Designing a minibinder against a Solimonas aquatica hemerythrin-like protein

The target is a hemerythrin-like metal-binding domain protein from Solimonas aquatica, possibly a single domain of it. Its site is almost entirely helical and mixes hydrophobic side chains with charged and polar ones.

Target sequence: MLSFIDHYALAVGQGNSRRELIALLKQVSDYERVHRKEEEALMERLQYPGLAAHRQEHDRLMARIAELLLRVRNADEPAVRETEGLLKTSFMEHLAGPDAEFHLFLSQRRGGALRD

The starting binder has 67 residues and meets the site with two helices: SRAFRRRILRLLERLYEEQTRRVRRMAARGEITPEEAAVMLRWLTRFYNFLVRGFFENAAEEDEEEQ

All structures and binding outcomes here are computed predictions, not measurements. Each mutant is made from the best design so far and compared with it. Numbered residues belong to the binder unless identified as the target's.

R46H replaces a second-helix arginine that lies against target Y31 and forms a salt bridge with target E38. Computed binding is about unchanged, and the mutation is not kept. The mutant cannot be placed reliably, so the result only hints that the salt bridge is dispensable.

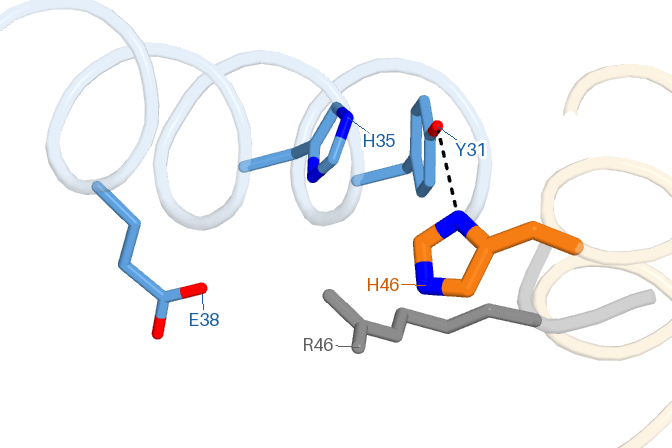
R46H beside target Y31, H35 and E38, with the old side chain gray, the new one orange and target residues blue. Throughout, dashed lines are the polar contacts of just the one model drawn; the text follows the consensus of the predictions, so the two can differ.

F4I/R7K/E36M/R46Q alters both helices. In the first, F4 touches target H7, Y8, A11, S17 and E20, and R7 touches target H7. In the second, E36 grazes target L104 and R46 meets target Y31 and E38. The prediction is roughly level, so the starting design stays. The mutant's pose is too uncertain to interpret.

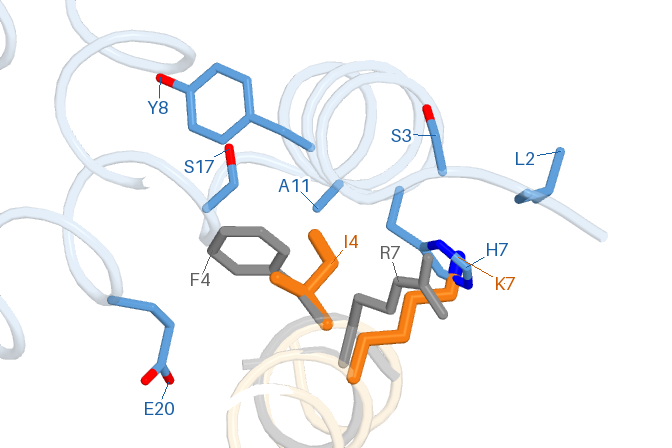
F4I and R7K laid onto the earlier pose, near target H7, Y8 and E20.

N58W changes a second-helix asparagine that only brushes target Q27. The result is a large predicted gain, and this becomes the best design so far. W58 lies across target R19, E20 and A23, probably covering the alanine and the nonpolar stems of the charged residues. The first helix also gains contacts: S1 makes a backbone hydrogen bond to target E20, I8 touches that same residue, and L12 reaches target L24.

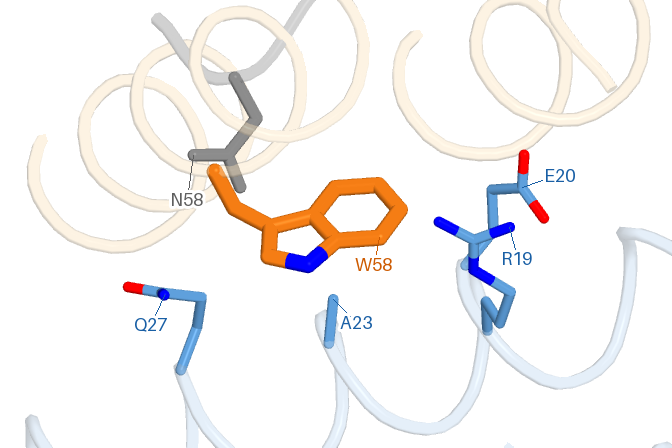
N58W with target R19, E20, A23 and Q27.

S1L/M40V/G54S/W58V replaces that tryptophan, along with M40, which rests on target L95, and S1 and G54, which make backbone hydrogen bonds to target E20 and Q27 respectively. Computed binding goes down sharply, and the mutant is dropped. No reliable pose emerges. Losing the large ring is a plausible cause, though any of the four mutations could contribute.

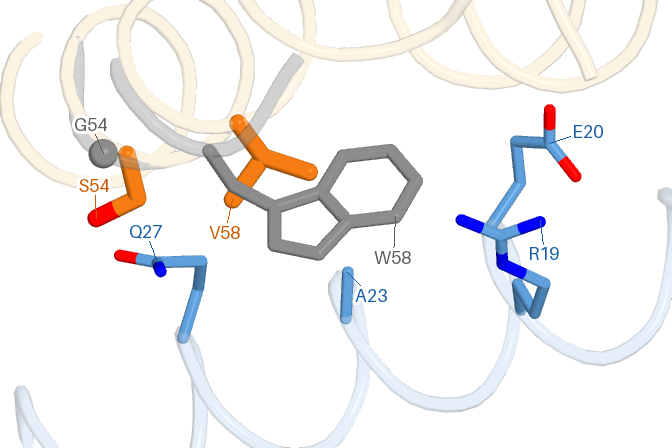
W58V and G54S laid onto the earlier pose, near target R19, E20, A23 and Q27.

E36M, on its own, swaps a glutamate that contacts target L104. It comes out far behind in the prediction and is set aside. M36 touches target A100 instead, and Q19 loses target L95, small shifts that do not readily explain so large a loss.

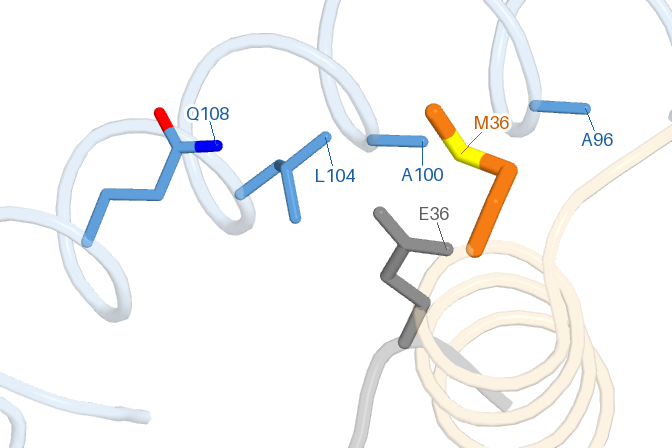
E36M with target A96, A100, L104 and Q108.

F4A/R7A/E35D/R46K removes the F4 ring from a broad patch including target Y8, S17 and E20. R7 hydrogen-bonds to target H7, E35 skims target S107, and R46 pairs with target E38. The set is predicted to strengthen binding, and all four mutations are carried forward. A4 still touches target S17 and E20, A7 meets target Y8, K46 lies on target Y31, and D35 has no stable partner. L11 gains target L87. Smaller side chains may let the first helix settle better, but no one mutation can be credited.

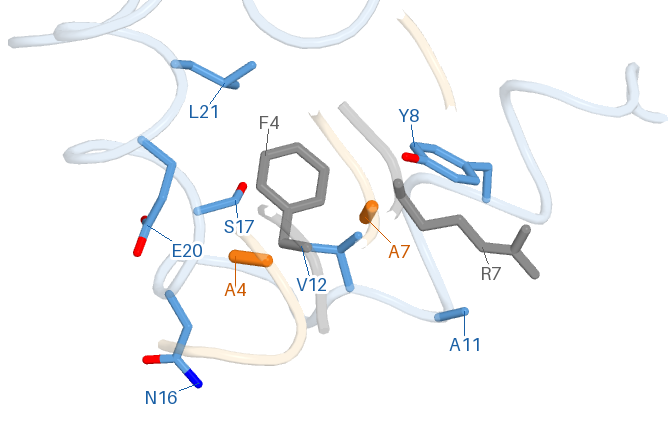
F4A and R7A near target Y8, S17 and E20.

E36M/V39W changes two second-helix neighbors. E36 now has no lasting contact, and V39 only just reaches target H103. Computed binding goes up, making this the best design so far. W39 spreads over target L95, D99, A100 and H103, and M36 joins it on the last two. D35 gains a hydrogen bond to target H103, and Q19 bonds to the backbone of target L87 and K88, although first-helix leucines lose some contacts. Since E36M alone hurt an earlier design, the likelier source of the gain is the tryptophan covering surface that valine could not reach.

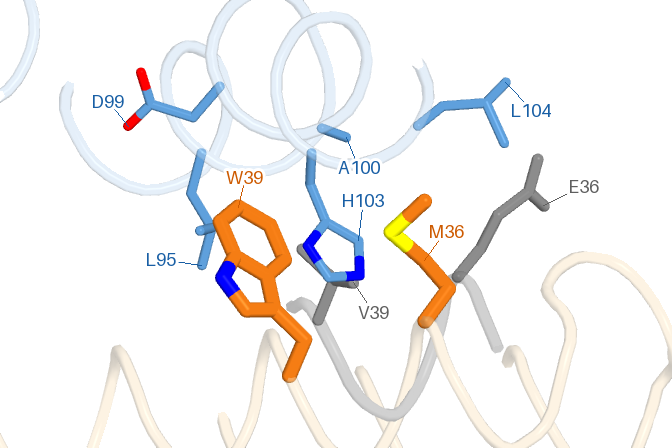
V39W and E36M with target L95, D99, A100 and H103.

In L11I/R14L/E18N/E66D, only L11 starts out well engaged, against target F4 and E84. R14 lightly touches target S3, F4 and H7, while E18 and E66 graze target K88 and R19 respectively. The mutant shows a predicted loss and is not kept. I11 retains target F4 but trades target E84 for target Y8, L14 brushes target H7, and N18 and D66 make no steady contact. A beta-branched side chain may fit position 11 less well, though that change is not isolated.

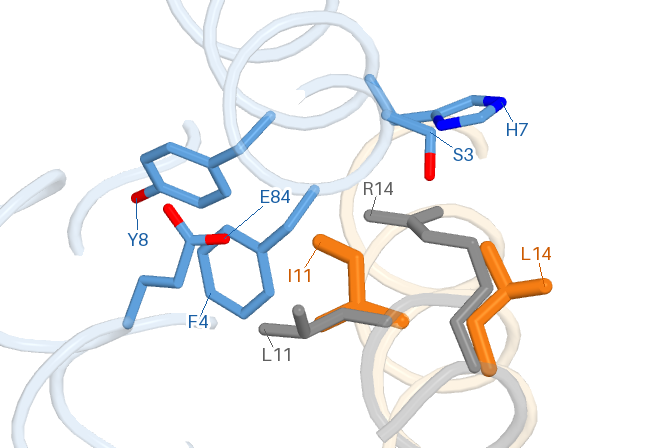
L11I and R14L near target F4, H7, Y8 and E84.

Q19N shortens the first-helix glutamine that bonds to the backbone of target L87 and K88 and touches target M92. Predicted binding holds about steady, and Q19 stays. N19 keeps target K88 and M92, while Y48 picks up a bond to the backbone of target L87, which may compensate for the shorter reach.

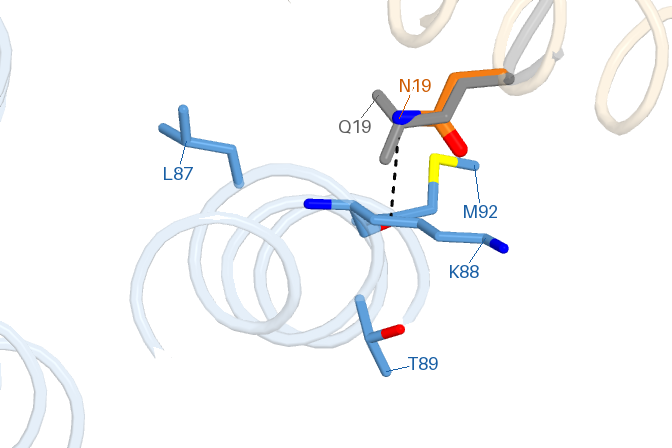
Q19N with target L87, K88 and M92.

S1N/I8R changes the terminal serine bonded to target E20 and a first-helix isoleucine seated on target E20 and L24. A large predicted loss follows, and neither is kept. N1 only grazes target N16. R8 still touches target L24 and hydrogen-bonds to target Q27 and the backbone of target E20, but A4 loses target S17 and E20, and L11 loses target E84. Fitting in a long, charged side chain may displace the helix.

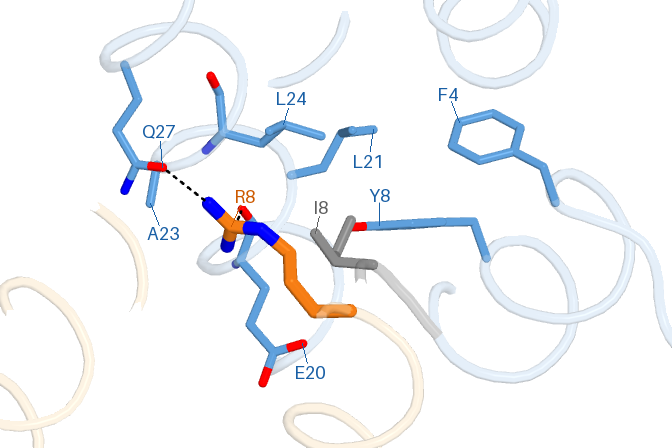
I8R near target E20, L24 and Q27.

R5T/Q19I/M40L/F50I replaces the backbone-binding Q19, along with R5 on target E20, M40 on target L95 and A96, and F50 on target D30 and Y31. It is predicted to weaken binding greatly and is discarded. T5 hardly reaches target E20, and I19, L40 and I50 keep only target M92, L95 and Y31 respectively. Isoleucine's side chain cannot make glutamine's hydrogen bonds, but contacts thin along both helices, so the cost may be shared.

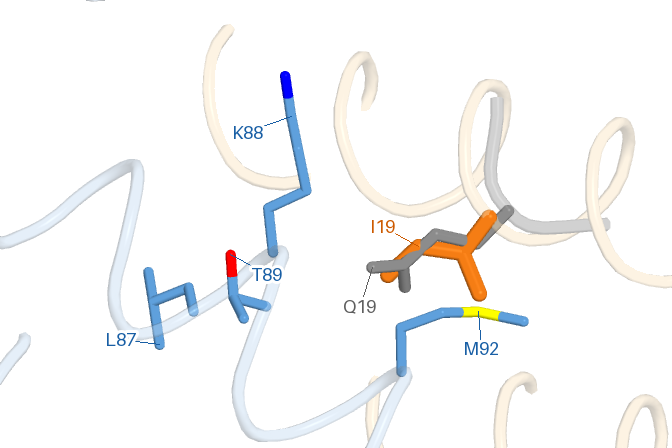
Q19I with target L87, K88 and M92.

I8V trims one carbon from the side chain resting on target E20 and L24. There is essentially no predicted change, so I8 remains. Valine touches both residues too, suggesting that a smaller aliphatic group suffices here.

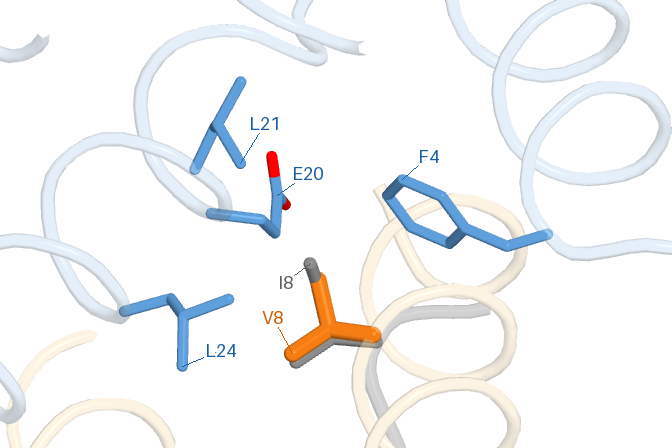
I8V with target F4, E20, L21 and L24.

S1H/R10H/M40N/W58F alters S1, bonded to target E20, and R10, which skims target H7. It also replaces M40 on target L95 and A96, and W58 on target R19, E20 and A23. Computed binding goes down steeply, and the set is dropped. H1 moves to target N16, H10 has no stable contact, and F58 keeps the tryptophan's partners. N40 bonds to the backbone of target H94 and L95, but W39 loses target L95 and Q19 loses its backbone bonds. A polar residue at 40 or a smaller ring at 58 could be responsible.

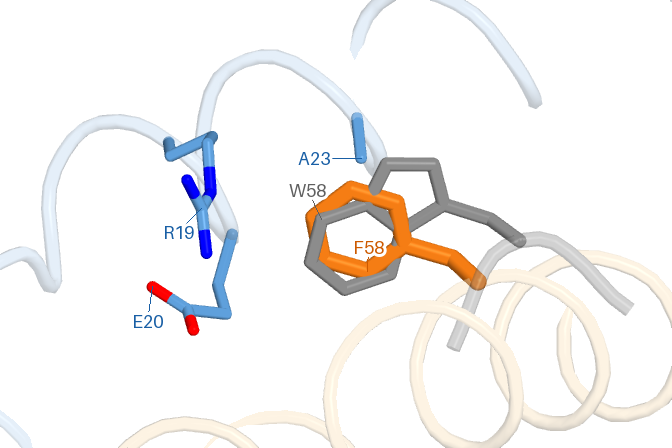
W58F with target R19, E20 and A23.

E18D/Q19H/R22W/M40V centers on the first helix, where E18 grazes target K88, Q19 bonds to the target backbone, and R22 touches target M92. On the second, M40 meets target L95 and A96. This mutant falls far behind in the prediction and is not kept. D18 loses contact, H19 keeps the bond to target K88 but not target L87, and W22 stays on target M92. V40 scarcely reaches the target, and nearby W39 and L44 lose contacts, so valine's shortness may be part of the cause.

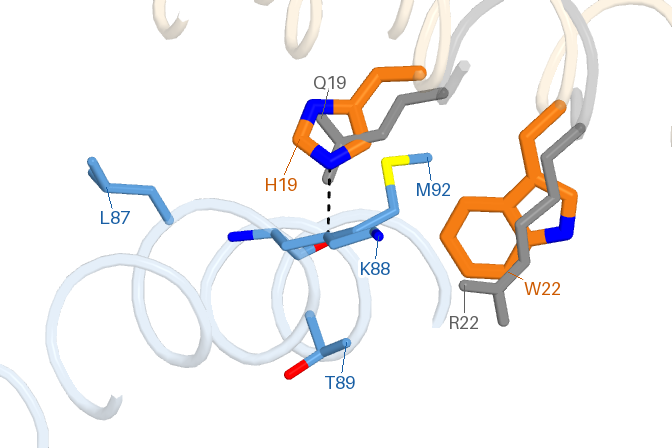
Q19H and R22W near target L87, K88 and M92.

F47I replaces a second-helix ring nestled among target Y31, L87 and F91. The result is a predicted loss, so F47 stays. I47 keeps both aromatic partners but misses target L87, and Q19 loses its backbone bonds. The ring's reach probably helps seat both helices.

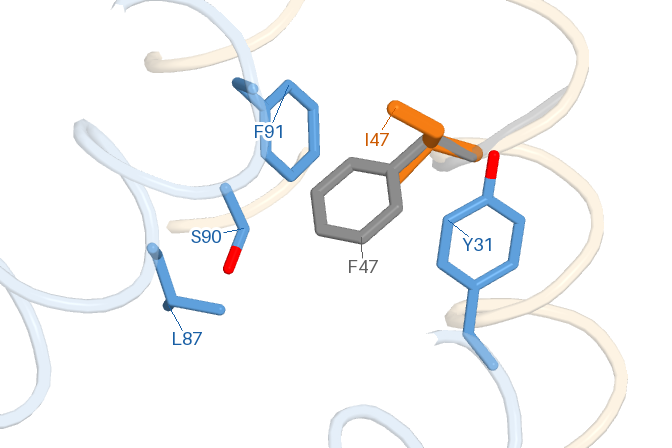
F47I with target Y31, L87, S90 and F91.

I8V/W39K combines the trim beside target E20 and L24 with replacement of the tryptophan covering target L95, D99, A100 and H103. Computed binding goes down, and the pair is set aside. V8 keeps its partners, whereas K39 merely brushes target S107, and R22, D35 and M40 lose contacts. Because I8V alone was neutral, the loss most likely comes from removing the ring.

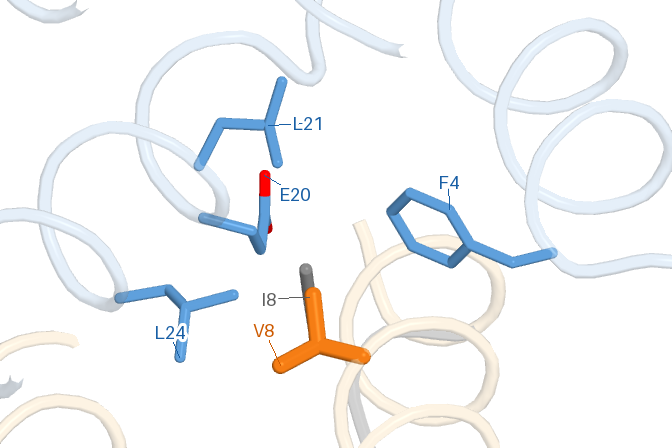
I8V beside target F4, E20, L21 and L24.

E18D/Q19Y/L44F/E66Y changes Q19 at target L87, K88 and M92, L44 on target L95, and two glutamates that lightly touch target K88 and R19. The prediction puts it far behind, and it is not kept. D18 and Y66 remain peripheral, and F44 stays on target L95. Y19 touches target M92 and L95 without the backbone bonds, while W43 loses its hydrogen bond to target Y31 and F47 loses target L87. Two added rings may crowd this part of the interface.

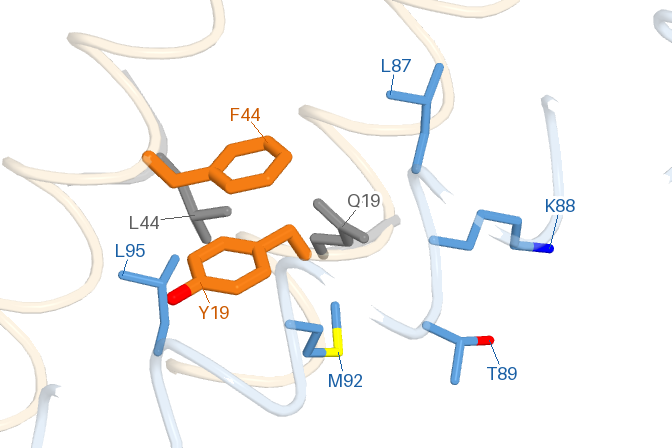
Q19Y and L44F near target L87, K88, M92 and L95.

The best design overall carries F4A/R7A/E35D/E36M/V39W/R46K/N58W. It comes out far ahead of the start in the prediction, with a confidently modelled interface.

Final sequence: SRAARRAILRLLERLYEEQTRRVRRMAARGEITPDMAAWMLRWLTKFYNFLVRGFFEWAAEEDEEEQ

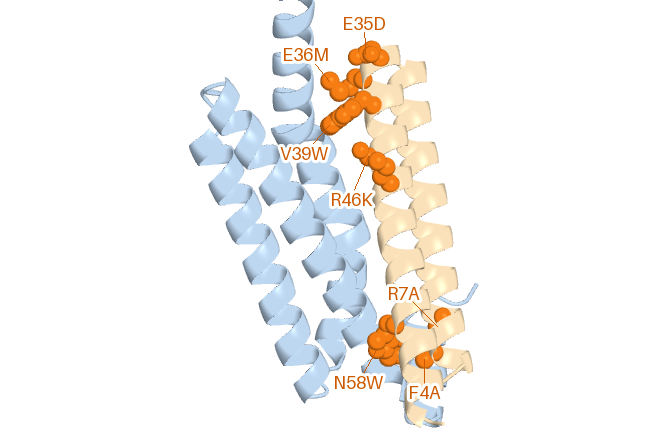
The final complex, with the target pale blue, the binder pale orange and side chains that differ from the start as orange spheres.

The predictions favor a tryptophan toward each end of the second helix, W58 over target R19, E20 and A23, and W39 over target L95, D99, A100 and H103. Between them, they favor phenylalanine over isoleucine at 47, against target Y31, L87 and F91. Methionine also seems preferred at 40, since every mutant replacing it shows a large predicted loss, though always alongside other mutations.

On the first helix, the predictions favor isoleucine or valine at 8 and an amide at 19 that can hydrogen-bond to the target backbone, and they accept alanine at 4 and 7. They argue against lysine at 39 and, less certainly because the mutations came in groups, against arginine at 8, aromatic or aliphatic residues at 19, smaller residues at 58 and replacing S1.